Side-chain swaps in a minibinder against a PilZ domain-containing protein

The target is a PilZ domain-containing protein from Acidobacteriota, and the sequence used here may be just one domain of it.

Target sequence: MPTSNCRLPISMADPAVQLQRLYLAGFEMQTFDRFPKCVGVVRDNCIALLVPTPDGLQMLGTPGWRMGEVMGVLVETEGRQVFQAKQEIIEATPERLENLRRFRDELTKLIRCESPSAPSH

Starting sequence of the 87-residue minibinder: MEKLIKKVEKASKEVEKGKYKELKRKAKNKDEKFLYWLIDFLYRDTGSEESLKEAIKELKKLRGVKGSELEHLDAFSIIVIKIAKAN

Modelled complex:
């Protein structure tokens, strides 16, 4: 953690820059009641929680699946993977798991502020 | 910039009344959804009308600054995050 602070560009560690990049990439910002201090980000039914820190927005835990107004957490129960929120369970199909992986990869890239190939126009 | 200031003032009153979800449903586009989320985020994070008033005050200092609507929205997001971090 400390070494990442020394390597971040000042403008790239700015939460406002991070939020704008996420917004332009099609992420929707949302508030989840169980995590009132977090920035919820949603795209294609995938959800992640970002927590404000001195080093900018950082991912809290692993992404989940949108189940109405709550985040379903990926859990393993009785030998199978499901997304679970309160009393609801839905299957974590291979397609949903792949979508979640792609979501996490892109989100990680955007919040780390890697040199993007963003349009120059 | 005047258009954004008026939107923020109106939306802030709705958020203070607990009407964020209604406001979000009425958003015309993704820019308004983001704007309304910023206002609600600031209000929830601080629990205070004072923070919304401070954000509006800081935004009003940018009168006369030229820019697109997206650039004005970006400036407001910076104001919101700075106020939230201070609390």
């Amino acid at each position: 953690m400390p070494t990442s602070n020394c390597r971040l560009p000042i403008s790239m560690a700015d939460p406002a820059v991070q939020l704008q990049r996420l917004y332009l990439a099609g992420f929707e910002m949302q508030t989840f009641d169980r995590f009132p201090k977090c920035v919820g980000v949603v795209r294609d039914n995938c959800i992640a929680l970002l927590v404000p820190t001195p080093d900018g927005l950082q991912m809290l835990g692993t992404p989940g699946w949108r189940m109405g107004e709550v985040m379903g957490v990926l859990v393993e129960t009785e030998g199978r993977q499901v997304f679970q929120a309160k009393q609801e369970i839905i299957e974590a199909t291979p397609e949903r798991l792949e979508n979640l992986r792609r979501f996490r990869d892109e989100l990680t890239k955007l919040i780390r502020c890697e040199s993007p190939s963003a349009p120059s126009h | 910039m005047e258009k954004l200031i008026k939107k923020v003032e109106k939306a802030s009153k709705e958020v203070e009344k607990g009407k964020y979800k209604e406001l979000k449903r009425k958003a015309k586009n993704k820019d308004e959804k983001f704007l309304y989320w910023l206002i609600d985020f600031l209000y929830r994070d601080t629990g205070s009308e004072e923070s919304l008033k401070e954000a509006i005050k800081e935004l009003k200092k940018l009168r006369g600054v030229k820019g697109s609507e997206l650039e004005h929205l970006d400036a407001f997001s910076i104001i919101v995050i700075k106020i939230a971090k201070a609390n």

The site on the target combines helical residues (Pro15, Ala16, Leu19, Gln20, Tyr23, Leu24), strand residues (Glu28, Met29, Gln30, Val39, Pro52) and loop residues (including Thr31, Asp33, Pro36, Lys37, Thr53 and Glu69). All structures and binding outcomes here are computed, and none is measured.

Each mutant is compared with its parent, the best design so far. The starting design cannot be placed reliably on the target, so its contacts are unknown.

1. Q: The claim is that the binder swap Phe41→Trp, in helix 3, improves on the parent. Agree or disagree? A: Disagree; it is predicted to bind worse. The mutant has no reliable pose either, so contacts cannot explain why the larger ring fares poorly.

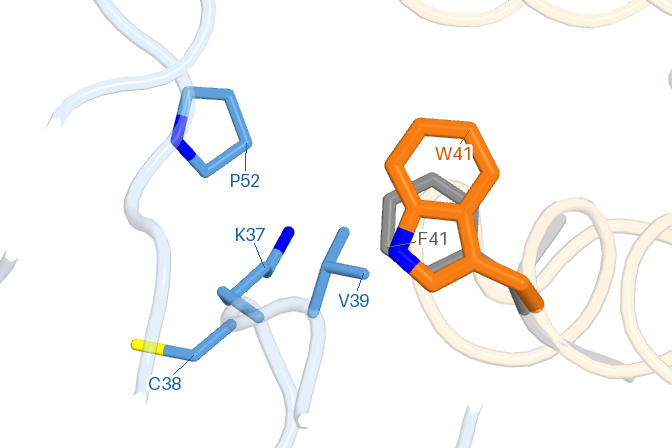
Binder swap Phe41→Trp near target Lys37, Cys38, Val39 and Pro52, with the old side chain gray, the new one orange and target residues blue. Dashes in these pictures mark polar contacts in a single prediction; the text follows the consensus of the predictions, so the two can differ.

2. Q: May I ask whether Ile78→Met, in the binder's helix 5, is bad news for binding? A: No, the prediction is neither good nor bad. The more flexible hydrophobic side chain leaves the placement uncertain, and the parent stays.

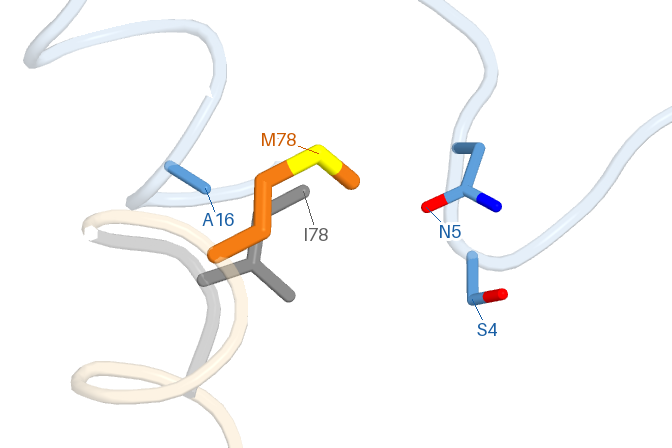
Binder swap Ile78→Met with target Ser4, Asn5 and Ala16.

3. Q: If Lys30→Tyr is made in the binder's helix 3, would you call the result stronger or weaker? A: Weaker, by prediction. An aromatic ring replaces a flexible, charged side chain, but there is no dependable pose to show why that hurts.

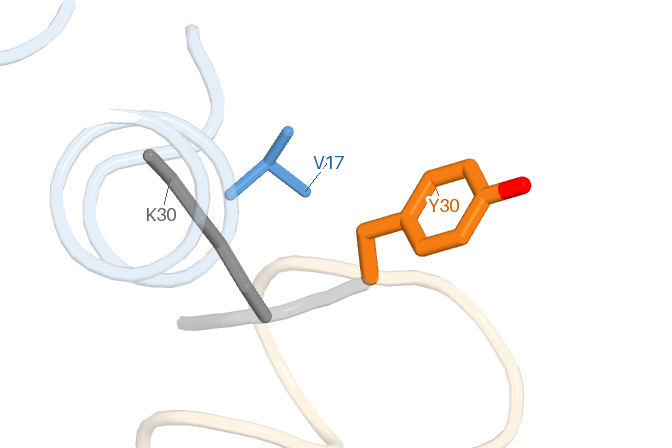
Binder swap Lys30→Tyr with target Val17, the old binder laid onto the new pose.

4. Q: Evaluate Arg44→Gln, in the same binder helix: better, worse or equivalent? A: Worse, as computed. Losing the positive charge or some reach may matter, though the mutant's contacts are unresolved.

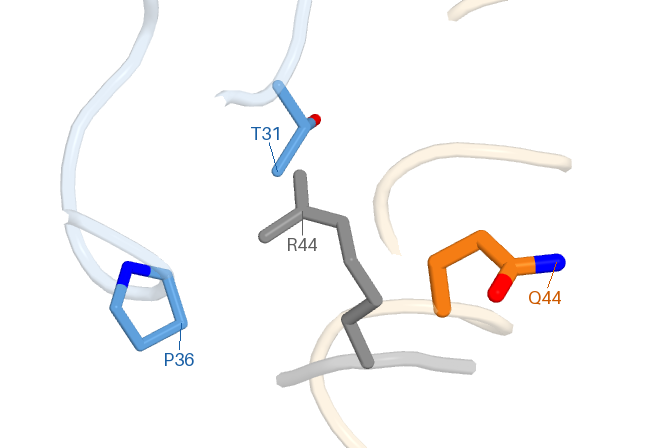
Binder swap Arg44→Gln with target Thr31 and Pro36.

5. Q: Suppose someone claims that Phe41→His makes a better binder than the parent. Do you agree? A: No; its predicted binding is worse, and its pose remains unsettled. Since tryptophan also loses, this binder position may prefer a wholly nonpolar ring of phenylalanine's size.

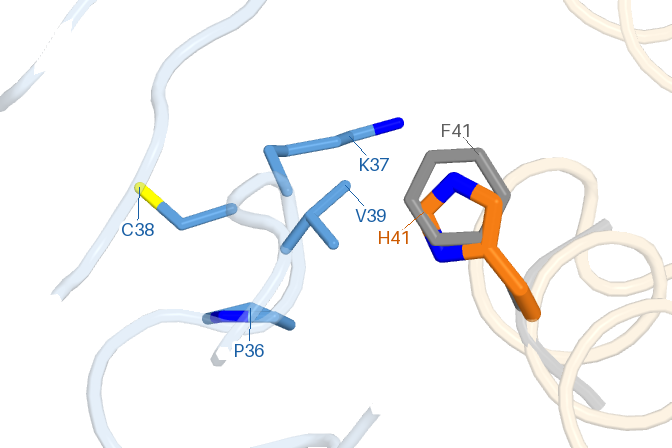
Binder swap Phe41→His with target Pro36, Lys37, Cys38 and Val39.

6. Q: Is Trp37→Asn, in the binder's helix 3, bad news for binding? A: Yes, the prediction is bad news. No trustworthy contacts emerge, but trading a large ring for a small amide plausibly removes useful hydrophobic surface.

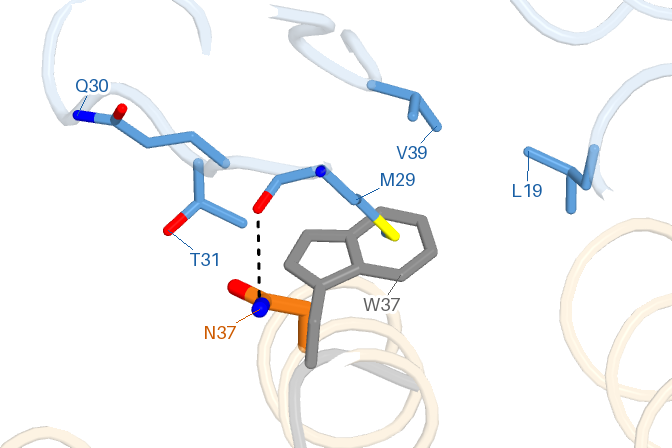
Binder swap Trp37→Asn with target Leu19, Met29, Gln30, Thr31 and Val39.

7. Q: With Phe34→Ile in its helix 3, would the binder be stronger or weaker? A: It is expected to be weaker. Isoleucine branches close to the backbone and may fit this helical position poorly, although the pose is too uncertain to tell.

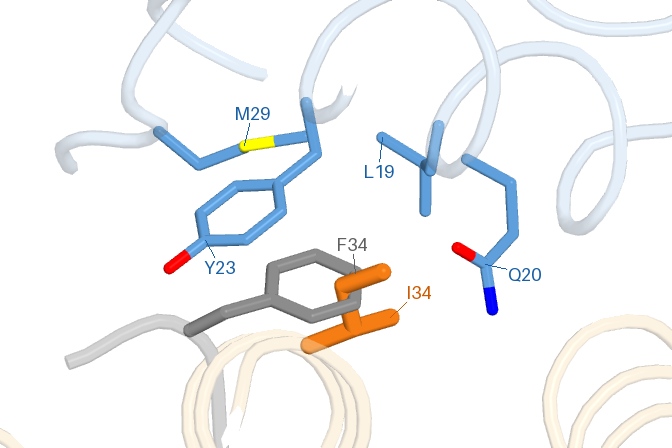
Binder swap Phe34→Ile with target Leu19, Gln20, Tyr23 and Met29.

8. Q: How would you rate the binder swap Trp37→His: better, worse or equivalent? A: A worse binder, by prediction. It too lacks a settled placement. Taken with the asparagine mutant, it suggests that a smaller, polar side chain is inadequate here even when it has a ring.

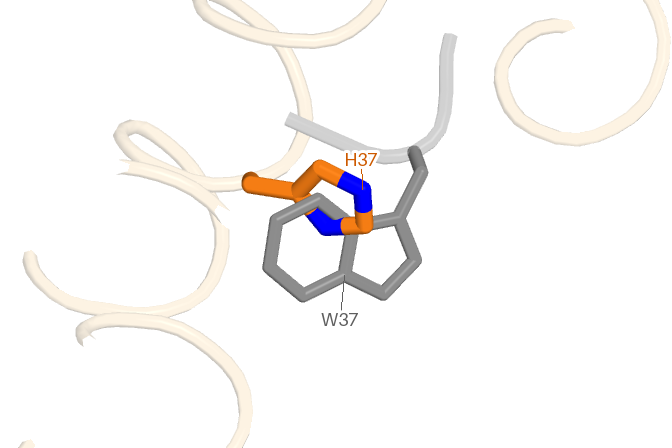
Binder swap Trp37→His, the old binder laid onto the new pose, with no target residue near enough to draw.

9. Q: The claim is that Asp31→Pro, in the binder's helix 3, beats the parent. Agree or disagree? A: Disagree; modelled binding is worse, and the starting design remains the parent. Proline restricts the backbone and lacks aspartate's hydrogen-bonding groups, but without a firm pose either explanation is a guess.

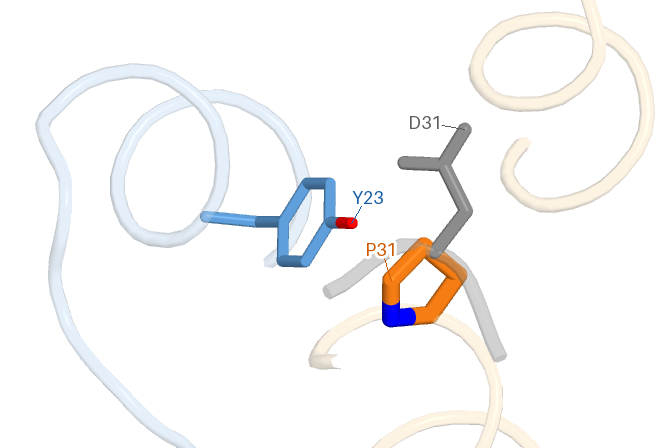
Binder swap Asp31→Pro with target Tyr23.

10. Q: May I ask whether Asp45→Tyr, in the binder's helix 3, is bad news? A: No, it is good news for predicted binding, and this mutant becomes the parent. The binder now takes a credible pose, with Tyr45 resting against target Lys37 and Pro52 and its backbone hydrogen bonding to Lys37. A ring probably suits the proline and the lysine's hydrocarbon stem better than a short carboxylate does.

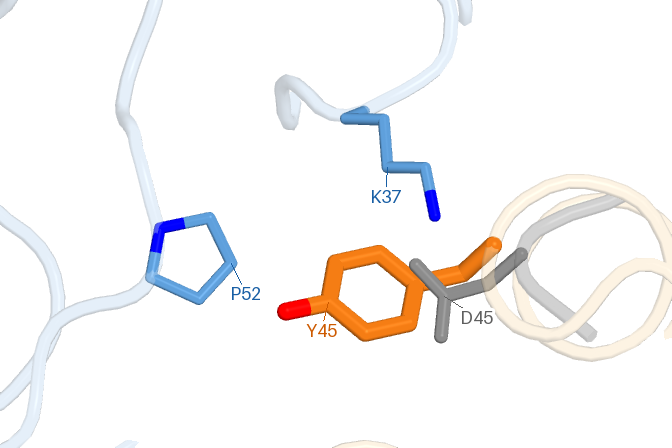
Binder swap Asp45→Tyr with target Lys37 and Pro52.

11. Q: Binder Lys24, in helix 2, only grazes target Glu28 and Gln30. Would Lys24→Leu give a stronger or weaker binder? A: Neither; the prediction is comparable, and the parent stays. Leu24 finds no lasting contact. Binder Arg44 gains packing against target Thr31, while binder Asp74 and Ile78 lose theirs against target Gln20 and Ala16, respectively. Position 24 seems to contribute little.

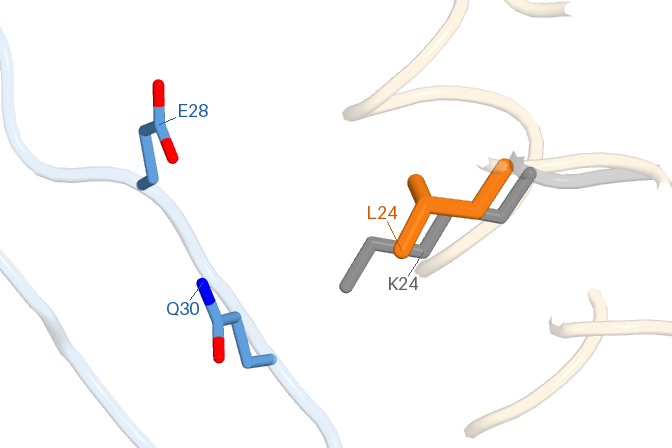
Binder swap Lys24→Leu with target Glu28 and Gln30.

12. Q: Binder Arg44 forms a salt bridge with target Asp33. Evaluate Arg44→Ala: better, worse or equivalent? A: Far worse, as computed, and the swap is dropped. Alanine cannot make the bridge, and the binder loses its defined pose. Given the earlier loss with glutamine, this polar target loop probably calls for a long, positively charged side chain.

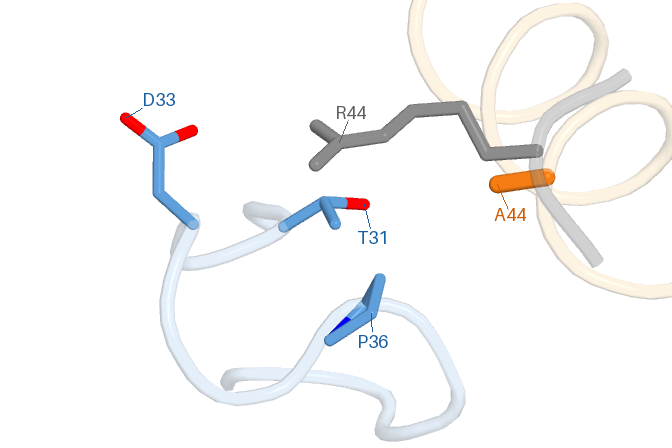
Binder swap Arg44→Ala with target Thr31, Asp33 and Pro36.

13. Q: Binder Lys30 just brushes target Tyr23 and Gly26. The claim is that Lys30→Ile improves on the parent. Agree or disagree? A: Disagree; it is predicted to bind far worse and can no longer be placed reliably. Such light contacts do not explain so large a loss. Tyrosine also loses here, so lysine's charge or flexibility may matter, perhaps to the binder's own structure.

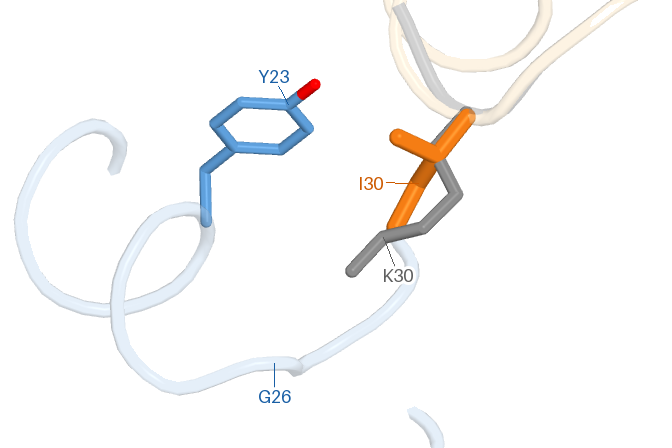
Binder swap Lys30→Ile with target Tyr23 and Gly26, the mutant laid onto the parent's pose.

14. Q: Binder Lys85, in helix 5, lies against target Pro15. Is Lys85→Leu bad news for binding? A: No, it is very good news: predicted binding is far better, and this mutant becomes the parent. Leu85 keeps the Pro15 contact and adds target Pro52, Thr53 and Pro54. Elsewhere, binder Arg44 settles against target Thr31, binder Leu70 leaves target Tyr23, and binder Asp74 loses a hydrogen bond to target Gln20. The proline-rich patch likely favors a nonpolar side chain over a charged one.

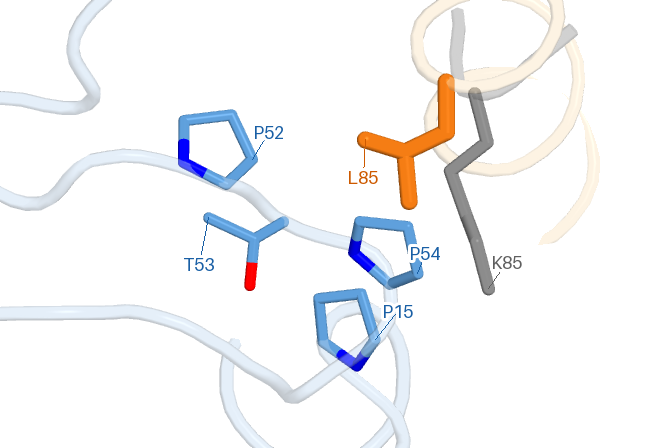
Binder swap Lys85→Leu with target Pro15, Pro52, Thr53 and Pro54.

15. Q: In the binder's helix 5, His72 has no persistent target contact, while Asp74 leans on target Gln20 and makes a backbone hydrogen bond to it. If His72→Tyr and Asp74→Phe are made together, is the result stronger or weaker? A: Stronger, by prediction, and both swaps carry forward. Tyr72 also lacks a steady target partner, whereas Phe74 keeps both Gln20 contacts and adds target Tyr23 and Leu24. Binder Lys24 gains a salt bridge to target Glu28 and binder Asp40 a hydrogen bond to target Thr31, while binder Leu85 loses target Pro54. Covering the hydrophobic side of the target helix may explain the gain, but neither swap is tested alone.

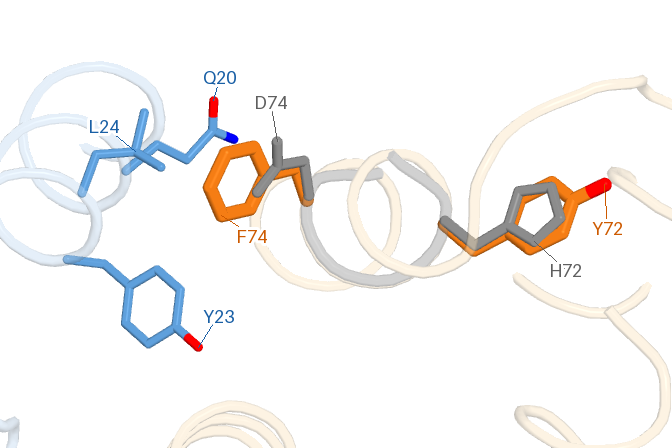
Binder swaps His72→Tyr and Asp74→Phe with target Gln20, Tyr23 and Leu24.

16. Q: Binder Lys24 pairs with target Glu28, and binder Phe34 sits against target Leu19, Tyr23 and Met29. Evaluate Lys24→Glu with Phe34→Leu: better, worse or equivalent? A: Equivalent, as modelled, so the parent stays. Glu24 has no stable target contact, and Leu34 keeps only Tyr23 and Met29. Binder Ile81 also loses target Leu19. However, binder Lys33 takes over the salt bridge to Glu28, and binder Lys30 gains a backbone hydrogen bond to Tyr23, which may offset the losses.

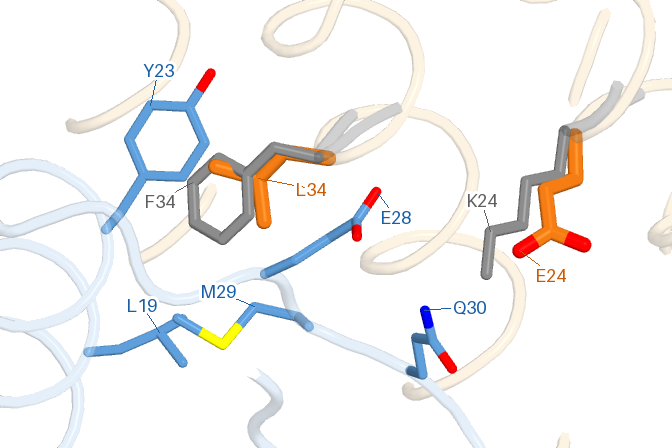
Binder swaps Lys24→Glu and Phe34→Leu with target Leu19, Tyr23, Glu28, Met29 and Gln30.

17. Q: Binder Trp37 nestles against target Leu19, Met29, Gln30 and Val39. The claim is that Trp37→Phe makes a better binder. Agree or disagree? A: Disagree; predicted binding is about equal, and the parent stays. Phe37 trades target Leu19 for Thr31 and keeps the rest. Binder Lys24, Asp40 and Phe41 gain contacts with target Gln30, Thr31 and Cys38, respectively, while binder Ile81 loses target Leu19. Since asparagine and histidine lose in the starting design, a large hydrophobic ring seems to be what counts here.

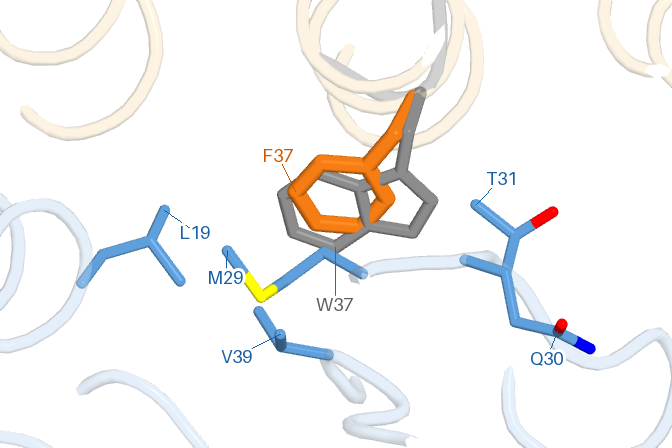
Binder swap Trp37→Phe with target Leu19, Met29, Gln30, Thr31 and Val39, the old binder laid onto the new pose.

The best design overall is mutant 15, which carries Asp45→Tyr, His72→Tyr, Asp74→Phe and Lys85→Leu. It is predicted to bind far better than the start, and its interface is modelled with confidence.

Final sequence: MEKLIKKVEKASKEVEKGKYKELKRKAKNKDEKFLYWLIDFLYRYTGSEESLKEAIKELKKLRGVKGSELEYLFAFSIIVIKIALAN

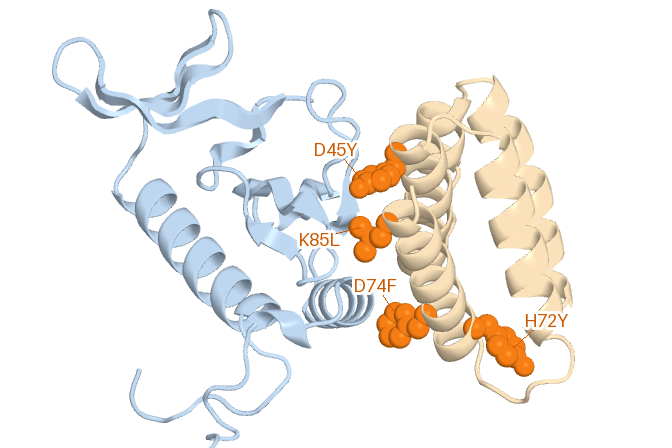
The whole final complex, with the target pale blue, the binder pale orange and the side chains that differ from the start as orange spheres.

The predictions favor a binder whose helices 3 and 5 present a broad hydrophobic face. On helix 3, that means Phe34 against target Leu19, Tyr23 and Met29, tryptophan or phenylalanine at 37 over target Met29 and Val39, Phe41 against target Val39 and Pro52, and Tyr45 along target Lys37. On helix 5, it means Leu85 against target Pro52 and Thr53, nonpolar side chains at 78 and 81 around target Ala16, and Phe74, tested only alongside Tyr72, against target Gln20, Tyr23 and Leu24.

Among polar binder residues, the predictions favor keeping Lys30 and Asp31 beside target Tyr23, and Arg44, which in the final design hydrogen bonds to target Thr31 and the backbone of Pro36. Binder position 24 appears tolerant. They disfavor small polar side chains at 37, a shorter, neutral one at 44, tryptophan or histidine at 41, isoleucine at 34, tyrosine or isoleucine at 30, proline at 31, and the original charged residues at 45 and 85.